Tuning an antibody against Cas1

The target is the CRISPR-associated endonuclease Cas1 from Bacillota, possibly a single domain of it: MRKLLNTLYVTMPDAYLARDGENILIKTENEIRFRIPVHNLEGIVCFGFAGASPGLMHLCCERGVALSIRDRFTIICN

The starting binder is an antibody Fv with a heavy and a light chain: VH: QVQLVQSGAEVKKPGASVKVSCKASGYTFTDNYLHWVRQAPGQRLEWMGWIFLGSGLKKYSQKFQGRVTITRDTSASTAYMELSSLRSEDTAVYYCAGFFVDGGTRTLKDYWGQGTLVTVSS VL: DIQMTQSPSTLSASVGDRVTITCRASQSVDYDLAWYQQKPGKAPKLLIYDATYLQSGVPSRFSGSGSGTEFTLTISSLQPDDFATYYCQQHYLGRPTFGQGTKVEIK

The predicted pose of the binder on its target:
């Protein structure tokens, strides 16, 4: 997982995305945990994906963070 | 306004399959998840699986793995849940459901289909 | 799967009462917990998501608290519209499971 030019790249195949206040939590079944501040983030690109919580979806919408899965789609506020 | 409209009630015999549809409108279909949840009479809700409607990426409940297939047709803005090898204990109301974040008001809301009764009887 | 246990299973209360429903998870689910209200013949309705966030349009008398393995839904002053069945649902790692429900009945 790495940040490049305000975009977070998530490569873990079972990554679940959740919210903790103003942070994005990235969690896996083997107990890997990353807490990433949403500050200045423009996007998240997932190459592996196990879901996103309602709170994470709301946070991304509030902060204008685009969520793309396998480079095909962006979850944006409608 | 977001709306999920499901196919009508079905009566099936043991061993058959059922395919329930859920047509979505009022949002960008491919930007969203859809869950399938069932409720047998007088029982708790049971999650069956979800599908990310854009990519077709999906996850199934362990209980239903091997019997459930969740699919979508993006050109029809419709999702499907198929349950095979039906038994009497599969008699339940089946729901599709999802979340939507309104960009104008920045609020999250859940949306549910009206439910589809599937009755399995000999 | 993560087992969710609610208590009580049935609760009798009067309008104006403070109502507390608890939900226990078989393992930690962090804050990944939702509360739903369901009335007979209708689909469930989300009240609380991510343990503590009130959904838009839900009255402020509803609140959620807890984390890890123990969670509480509170109705500060029960209203006639609140007689229903309530379910907790964990969504940890994208594999939701529901509690068995708590029916809130008029005393």
């Amino acid at each position: 997982m790495r940040k490049l030019l305000n975009t977070l790249y998530v490569t873990m195949p079972d990554a679940y995305l959740a919210r903790d206040g103003e942070n994005i939590l990235i969690k896996t079944e083997n107990e890997i945990r990353f807490r990433i501040p949403v500050h200045n983030l423009e996007g998240i690109v997932c190459f592996g994906f196990a879901g996103a919580s309602p709170g994470l979806m709301h946070l991304c919408c509030e902060r204008g963070v685009a969520l793309s899965i396998r480079d095909r789609f962006t979850i944006i506020c409608n | 306004q977001v709306q999920l409209v499901q196919s009508g009630a079905e009566v099936k015999k043991p061993g058959a399959s059922v395919k329930v549809s859920c047509k979505a409108s009022g949002y960008t279909f491919t930007d969203n998840y859809l869950h399938w949840v069932r409720q047998a009479p007088g029982q708790r809700l049971e999650w069956m699986g979800w599908i990310f409607l854009g990519s077709g990426l999906k996850k199934y409940s362990q209980k239903f793995q091997g019997r459930v297939t969740i699919t979508r047709d993006t050109s029809a803005s419709t999702a499907y849940m198929e349950l095979s090898s039906l038994r009497s204990e599969d008699t339940a109301v089946y729901y599709c459901a999802g979340f939507f974040v309104d960009g104008g008001t920045r609020t999250l809301k859940d949306y549910w289909g009206q439910g589809t009764l599937v009755t399995v009887s000999s | 799967d993560i087992q969710m246990t609610q208590s009580p299973s049935t609760l009798s209360a009067s309008v104006g009462d403070r109502v507390t429903i608890t939900c226990r998870a078989s393992q930690s689910v962090d804050y990944d917990l939702a509360w739903y209200q369901q009335k007979p013949g209708k689909a469930p309705k989300l009240l609380i998501y991510d343990a503590t966030y009130l959904q838009s349009g839900v009255p402020s008398r509803f609140s959620g608290s807890g984390s890890g393995t123990e969670f509480t839904l509170t109705i500060s002053s029960l209203q006639p519209d609140d007689f229903a069945t309530y379910y907790c649902q964990q969504h940890y790692l994208g594999r939701p499971t529901f509690g068995q429900g708590t029916k809130v009945e008029i005393k």

The site on the target includes a helical stretch from P54 to R63, strand residues such as Y16, K27, R33 and F73 to I76, and loop residues such as F49 and A50. Numbering runs sequentially along each chain rather than by an antibody scheme. All structures and binding effects here are computed, and however plausible, none has been measured.

What does light D30S in CDR-L1 do? It is predicted to impair binding severely. The aspartate forms salt bridges with target K27 and R33, and with serine the complex cannot be modelled reliably. This positive patch probably needs a negative partner, which a neutral hydroxyl cannot supply.

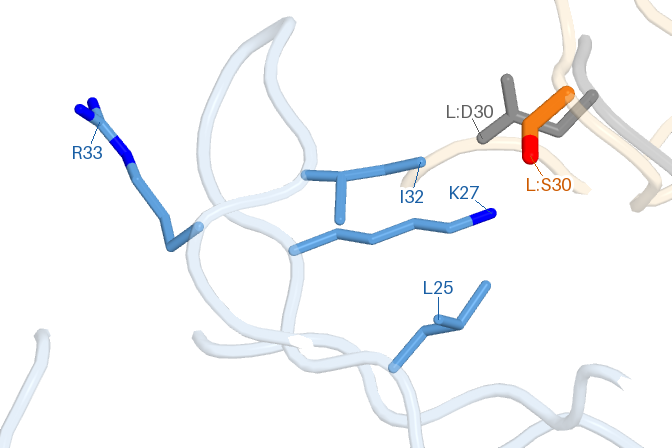
Light D30S near target K27 and R33, with the old side chain gray, the new one orange and target residues blue. Throughout, dashed lines are the polar contacts of just the one model drawn; some don't hold up in repeat predictions, and the text doesn't count them.

How does heavy L108R in CDR-H3 fare? It ranks far worse. Leucine rests against target P54, while the arginine variant finds no dependable pose. A proline ring offers a nonpolar surface, likely a poor neighbor for a long, charged side chain.

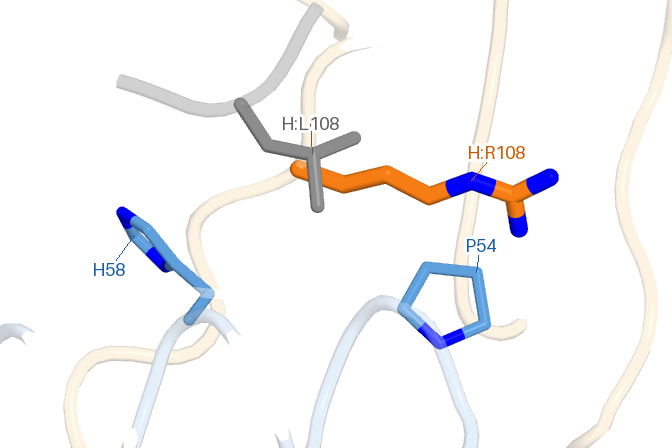
Heavy L108R, overlaid on the earlier pose, near target P54 and H58.

What about heavy Y33N and F100L with light G94Y? The set is strongly disfavored by the calculation. Heavy Y33 hydrogen-bonds to the backbone of target A52, heavy F100 lies against target N78, and light G94 grazes target Y16 and A50. Two aromatic rings go and another appears in place of a glycine, but the variant's placement is too uncertain to show which matters.

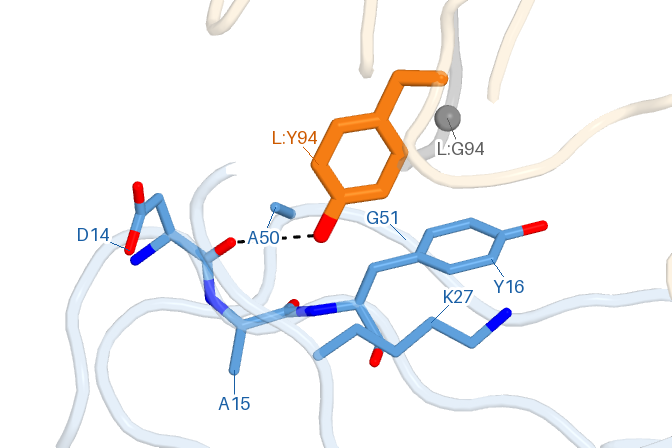
Light G94Y near target Y16, A50 and G51.

What follows from heavy S55F and G103T with light L93F? They are expected to hurt a great deal. Heavy S55 only brushes target F73, and heavy G103 is at the fringe of target C61, C77 and N78, whereas light L93 nestles against target Y16, K27, T28 and E29. Every mutation adds bulk, so crowding is possible, though no trustworthy model confirms it.

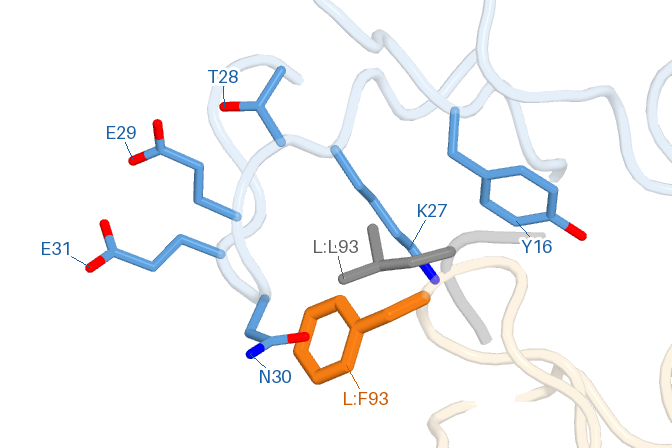
Light L93F near target Y16, K27, T28 and E29.

How does light Y92K in CDR-L3 compare? The calculation disfavors it heavily. Tyrosine lies along target K27 and hydrogen-bonds to target R33, and the lysine variant has no settled binding mode. Placing a positive charge beside two others probably causes repulsion, in addition to removing the ring.

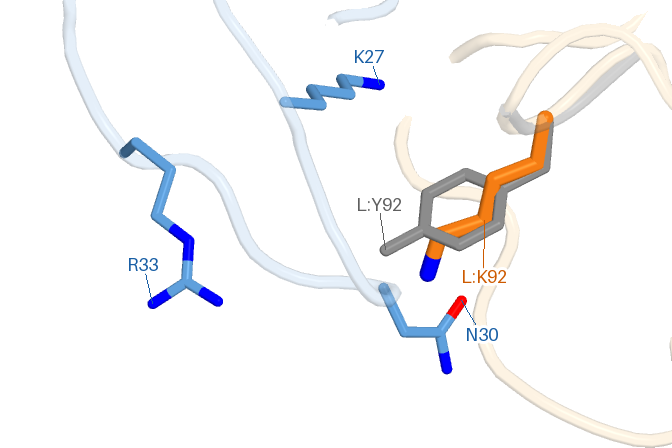
Light Y92K near target K27 and R33.

What happens with heavy W50K, F100S and T107H? Predicted binding falls sharply, and no clear pose emerges. W50 covers target A50, F100 meets target N78, and T107 hardly reaches target H58. Trading two aromatic side chains for polar ones may cost packing, but the effects cannot be separated.

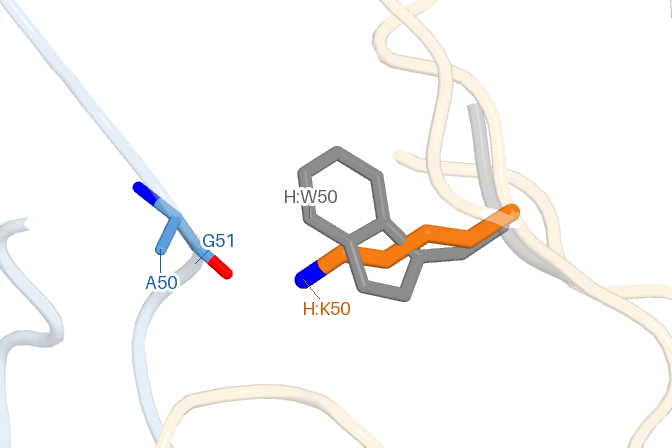
Heavy W50K, overlaid on the earlier pose, near target A50 and G51.

And light G94M on its own? This step ranks far below the running best. Glycine makes only glancing contact with target Y16 and A50, yet methionine leaves the complex poorly defined. There may be no room for a large side chain, or the loop may need glycine's flexibility. Either reading also fits the earlier tyrosine variant.

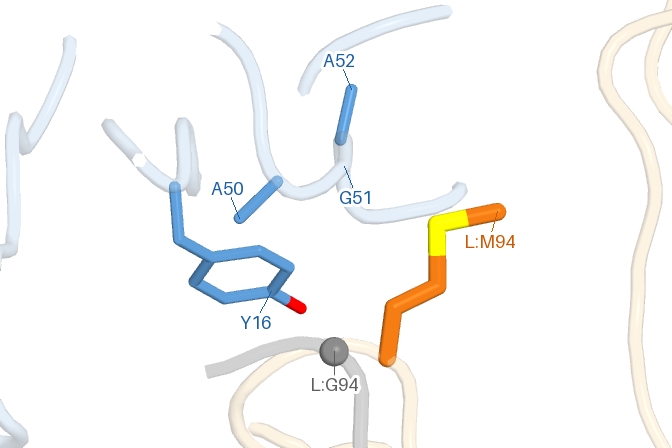
Light G94M near target Y16, A50 and G51.

What comes of heavy F52Y, T107P and L108I? Together they are predicted to weaken binding greatly. F52 sits against nonpolar target I69, F73 and I75, T107 skims target H58, and L108 touches target P54. Two swaps look mild, while proline constrains the CDR-H3 backbone, but without a credible pose none can be singled out.

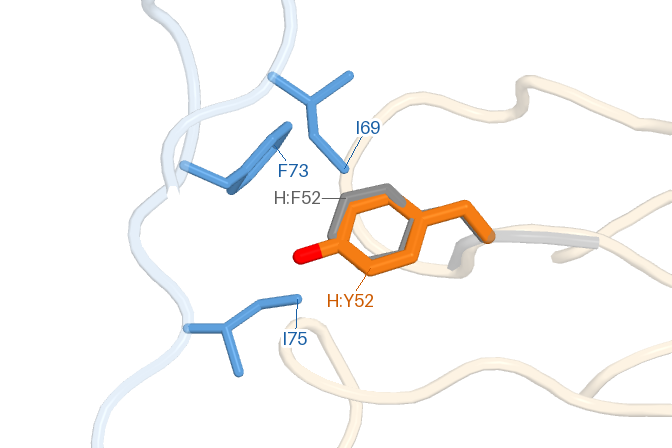
Heavy F52Y, overlaid on the earlier pose, near target I69, F73 and I75.

What is the effect of heavy T30E in CDR-H1? It ranks about the same, and the starting design stays the running best. Threonine touches target F73, while glutamate has no lasting target contact. This contact therefore seems dispensable.

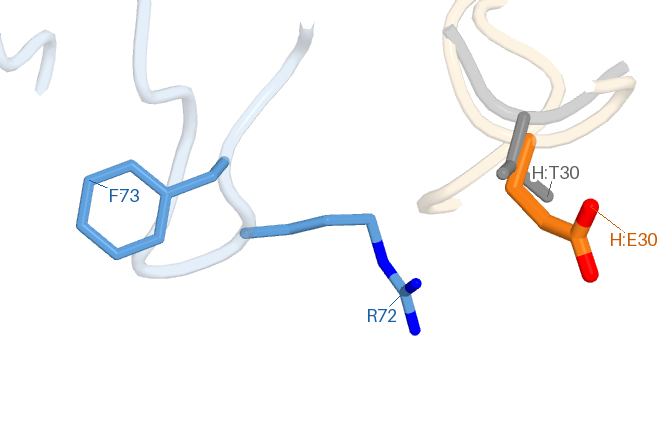
Heavy T30E near target R72 and F73.

How do heavy W50Y and L57D with light D50K turn out? They are expected to hurt badly, leaving the pose in doubt. Heavy W50 and L57 lie against target A50 and F49, respectively. Light D50 hydrogen-bonds to target S53 and to the backbone of target G55. Lysine cannot accept such bonds, and aspartate is a poor match for a phenyl ring, so there are several possible causes.

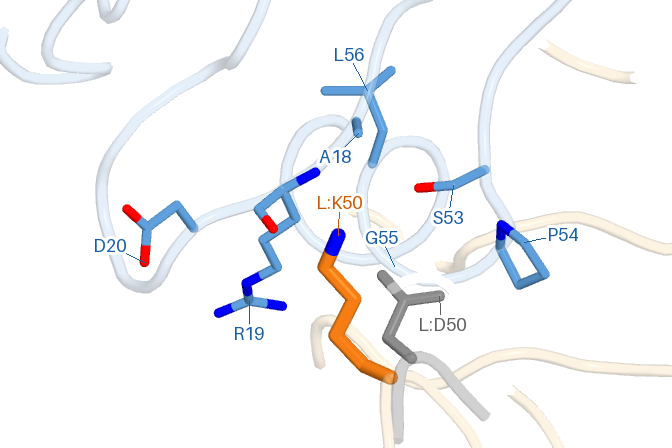
Light D50K, overlaid on the earlier pose, near target S53, P54 and G55.

What does heavy F52H in CDR-H2 bring? It is predicted to improve binding and becomes the running best. Phenylalanine contacts target I69, F73 and I75, whereas histidine keeps only I69 in this model, and heavy W50 gains contact with target F49. The smaller, more polar ring may let its neighbors settle differently, though the contacts do not fully explain the gain.

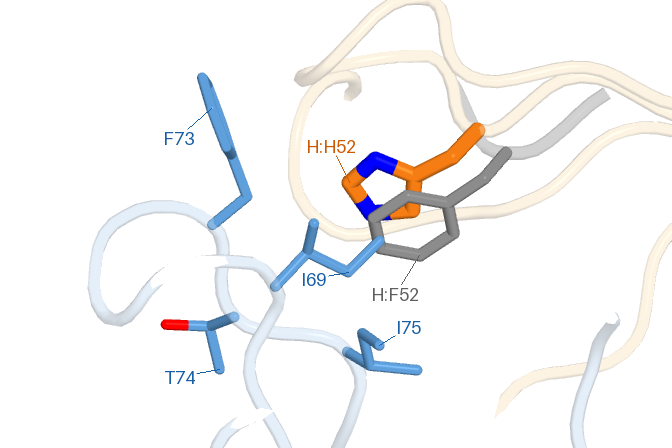
Heavy F52H near target I69, F73 and I75.

How does heavy V101W in CDR-H3 do on this background? It ranks much worse. Valine fits against target M57, H58 and C61, while tryptophan meets C61 and C77. Heavy R106 loses its backbone hydrogen bond to target H58, heavy Y33 leaves target F49, and light Y92 no longer rests on target K27. Such widespread losses suggest that the large ring displaces the antibody.

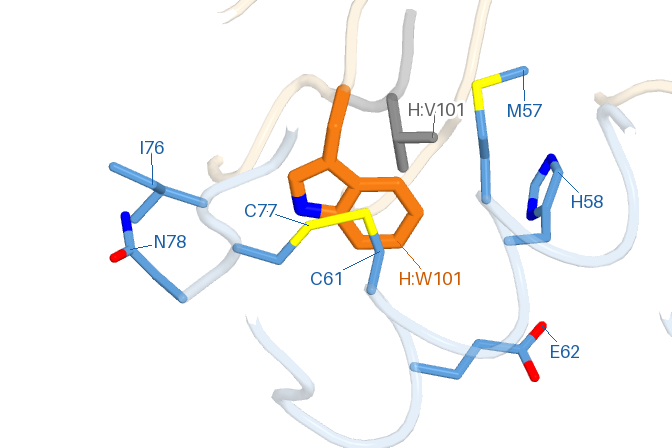
Heavy V101W near target M57, H58, C61 and C77.

What of heavy L108Y with light D32M and Y49T? The calculation strongly disfavors the combination and cannot place it with confidence. Heavy L108 and the framework residue light Y49 both lean on target P54, with Y49 also covering target G55, and light D32 forms a salt bridge with target K27. The step removes a charge partner and reshapes the packing around the proline, and either could be costly.

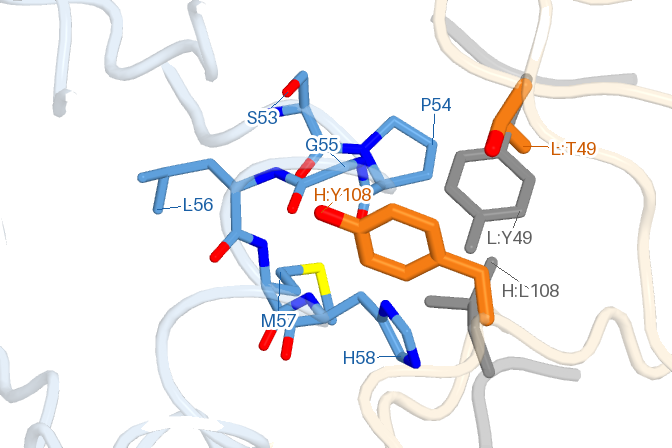
Heavy L108Y and light Y49T, overlaid on the earlier pose, near target P54, G55 and H58.

Where does heavy D110N in CDR-H3 lead? It is expected to help and joins F52H in the running best. Neither side chain holds a steady contact with the target. Elsewhere, light H91 gains contact with target P54 and heavy L57 loses target F49. Removing the charge may adjust the loop from its base, but the contacts leave the cause open.

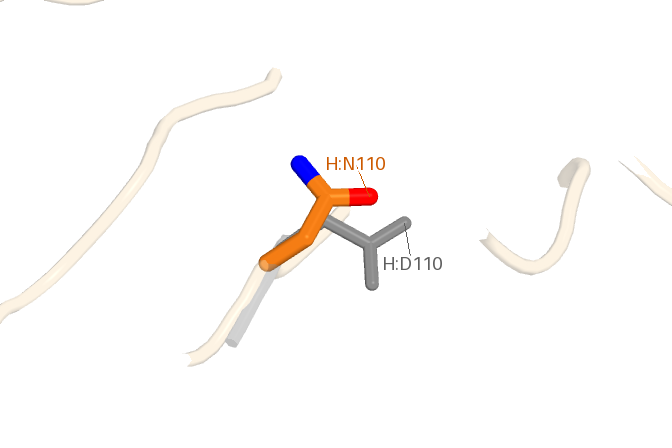
Heavy D110N, with no target residue near enough to draw.

What do heavy D31F, N32S and Y33V do to CDR-H1? The trio is favored by the calculation, and all three are carried forward. F31 keeps the aspartate's contact with target T74 and extends to target C77. S32 gives up faint contacts with target M57, T74 and I75. V33 only grazes target F49, where tyrosine lay against it and also hydrogen-bonded to the backbone of target A52. Added nonpolar surface at position 31 could offset these losses, but no mutation is tested alone.

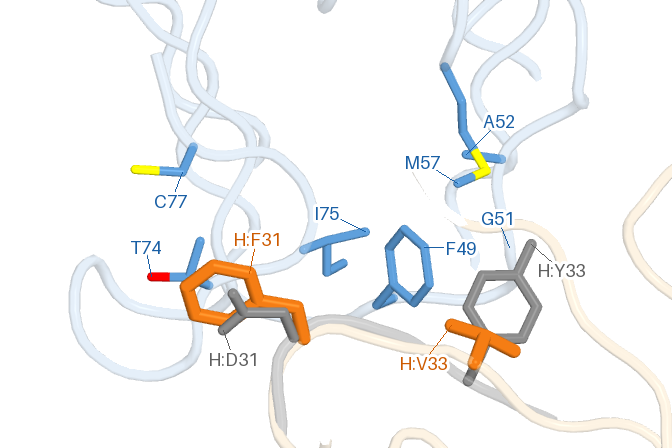
Heavy D31F and Y33V near target F49, A52, T74 and C77.

What results from heavy S55L and R106F with light L93I? The variant ranks far worse and lacks a reliable pose. In the running best, heavy S55 rests on target F73, heavy R106 lies on target C61 and hydrogen-bonds to the backbone of target E62, and light L93 still meets target Y16 and K27 to E29. Phenylalanine cannot reproduce arginine's side-chain hydrogen bonding, though the two shape changes may matter as much.

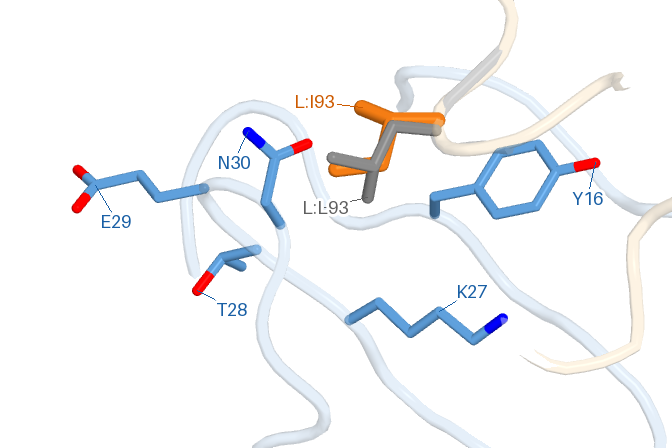
Light L93I near target Y16, K27, T28 and E29.

How does heavy L57T in CDR-H2 compare? Predicted binding is essentially unchanged, and the mutation is not kept. Leucine is back against target F49 in the running best, while the shorter threonine only brushes target F49 and I69. Heavy R106 also loses its bond to the backbone of target E62, so neither contact appears essential.

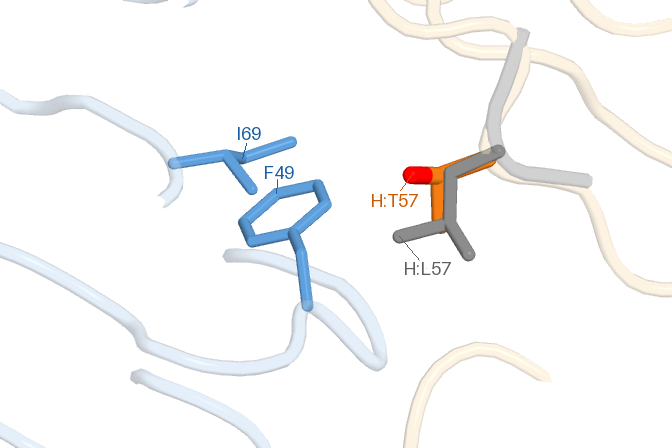
Heavy L57T near target F49 and I69.

What does light H91I in CDR-L3 do? It is predicted to impair binding greatly. Isoleucine keeps the backbone hydrogen bond to target Y16 and the contact with target P54, but loses histidine's side-chain bond to Y16 and its contact with target S53. Light D30 and Y92 also let go of target R33, and light L93 leaves target T28. The polar ring probably helps position this whole part of the light chain.

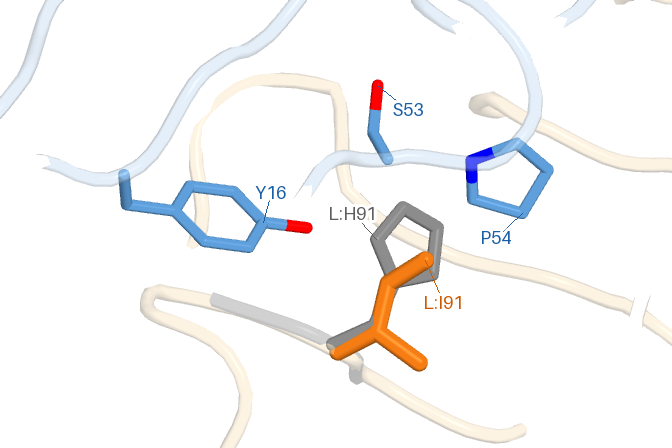
Light H91I near target Y16, S53 and P54.

The best design overall carries heavy D31F, N32S, Y33V, F52H and D110N with the original light chain. It ranks far better than the start and has a confidently predicted interface: VH: QVQLVQSGAEVKKPGASVKVSCKASGYTFTFSVLHWVRQAPGQRLEWMGWIHLGSGLKKYSQKFQGRVTITRDTSASTAYMELSSLRSEDTAVYYCAGFFVDGGTRTLKNYWGQGTLVTVSS VL: DIQMTQSPSTLSASVGDRVTITCRASQSVDYDLAWYQQKPGKAPKLLIYDATYLQSGVPSRFSGSGSGTEFTLTISSLQPDDFATYYCQQHYLGRPTFGQGTKVEIK

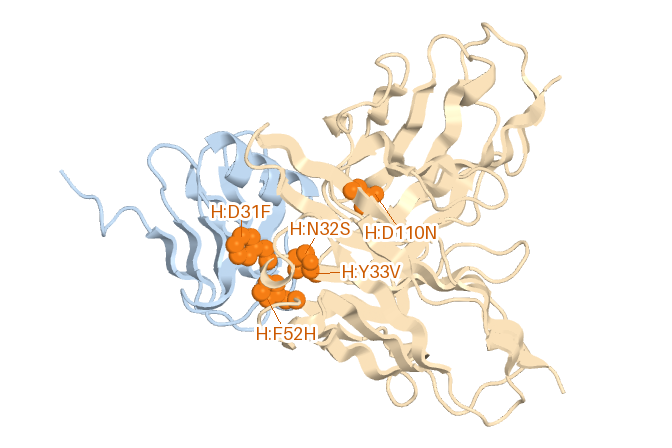
The final complex, with the target pale blue, the binder pale orange and side chains that differ from the start as orange spheres.

Against this target, the predictions favor acidic and hydrogen-bonding partners for K27 and R33, supplied by light D30 and Y92, with light D32 alongside. They favor a polar ring at light 91 beside target Y16, and glycine at light 94. The target helix suits modest nonpolar side chains at heavy 101 and 108. Light Y49, D50 and L93 and heavy W50 also line the interface, although they are changed only in combinations.

The predicted gains lie in the heavy chain: neutral N110, the F31, S32 and V33 set, and H52, which in the final model meets target I69, F73 and I75 and hydrogen-bonds to the backbone of T74. Heavy 30 and 57 appear to allow some variation. The predictions argue against positive charge at light 92 or heavy 108, bulk at light 94 or heavy 101, and giving up the charge at light 30 or the polar ring at light 91.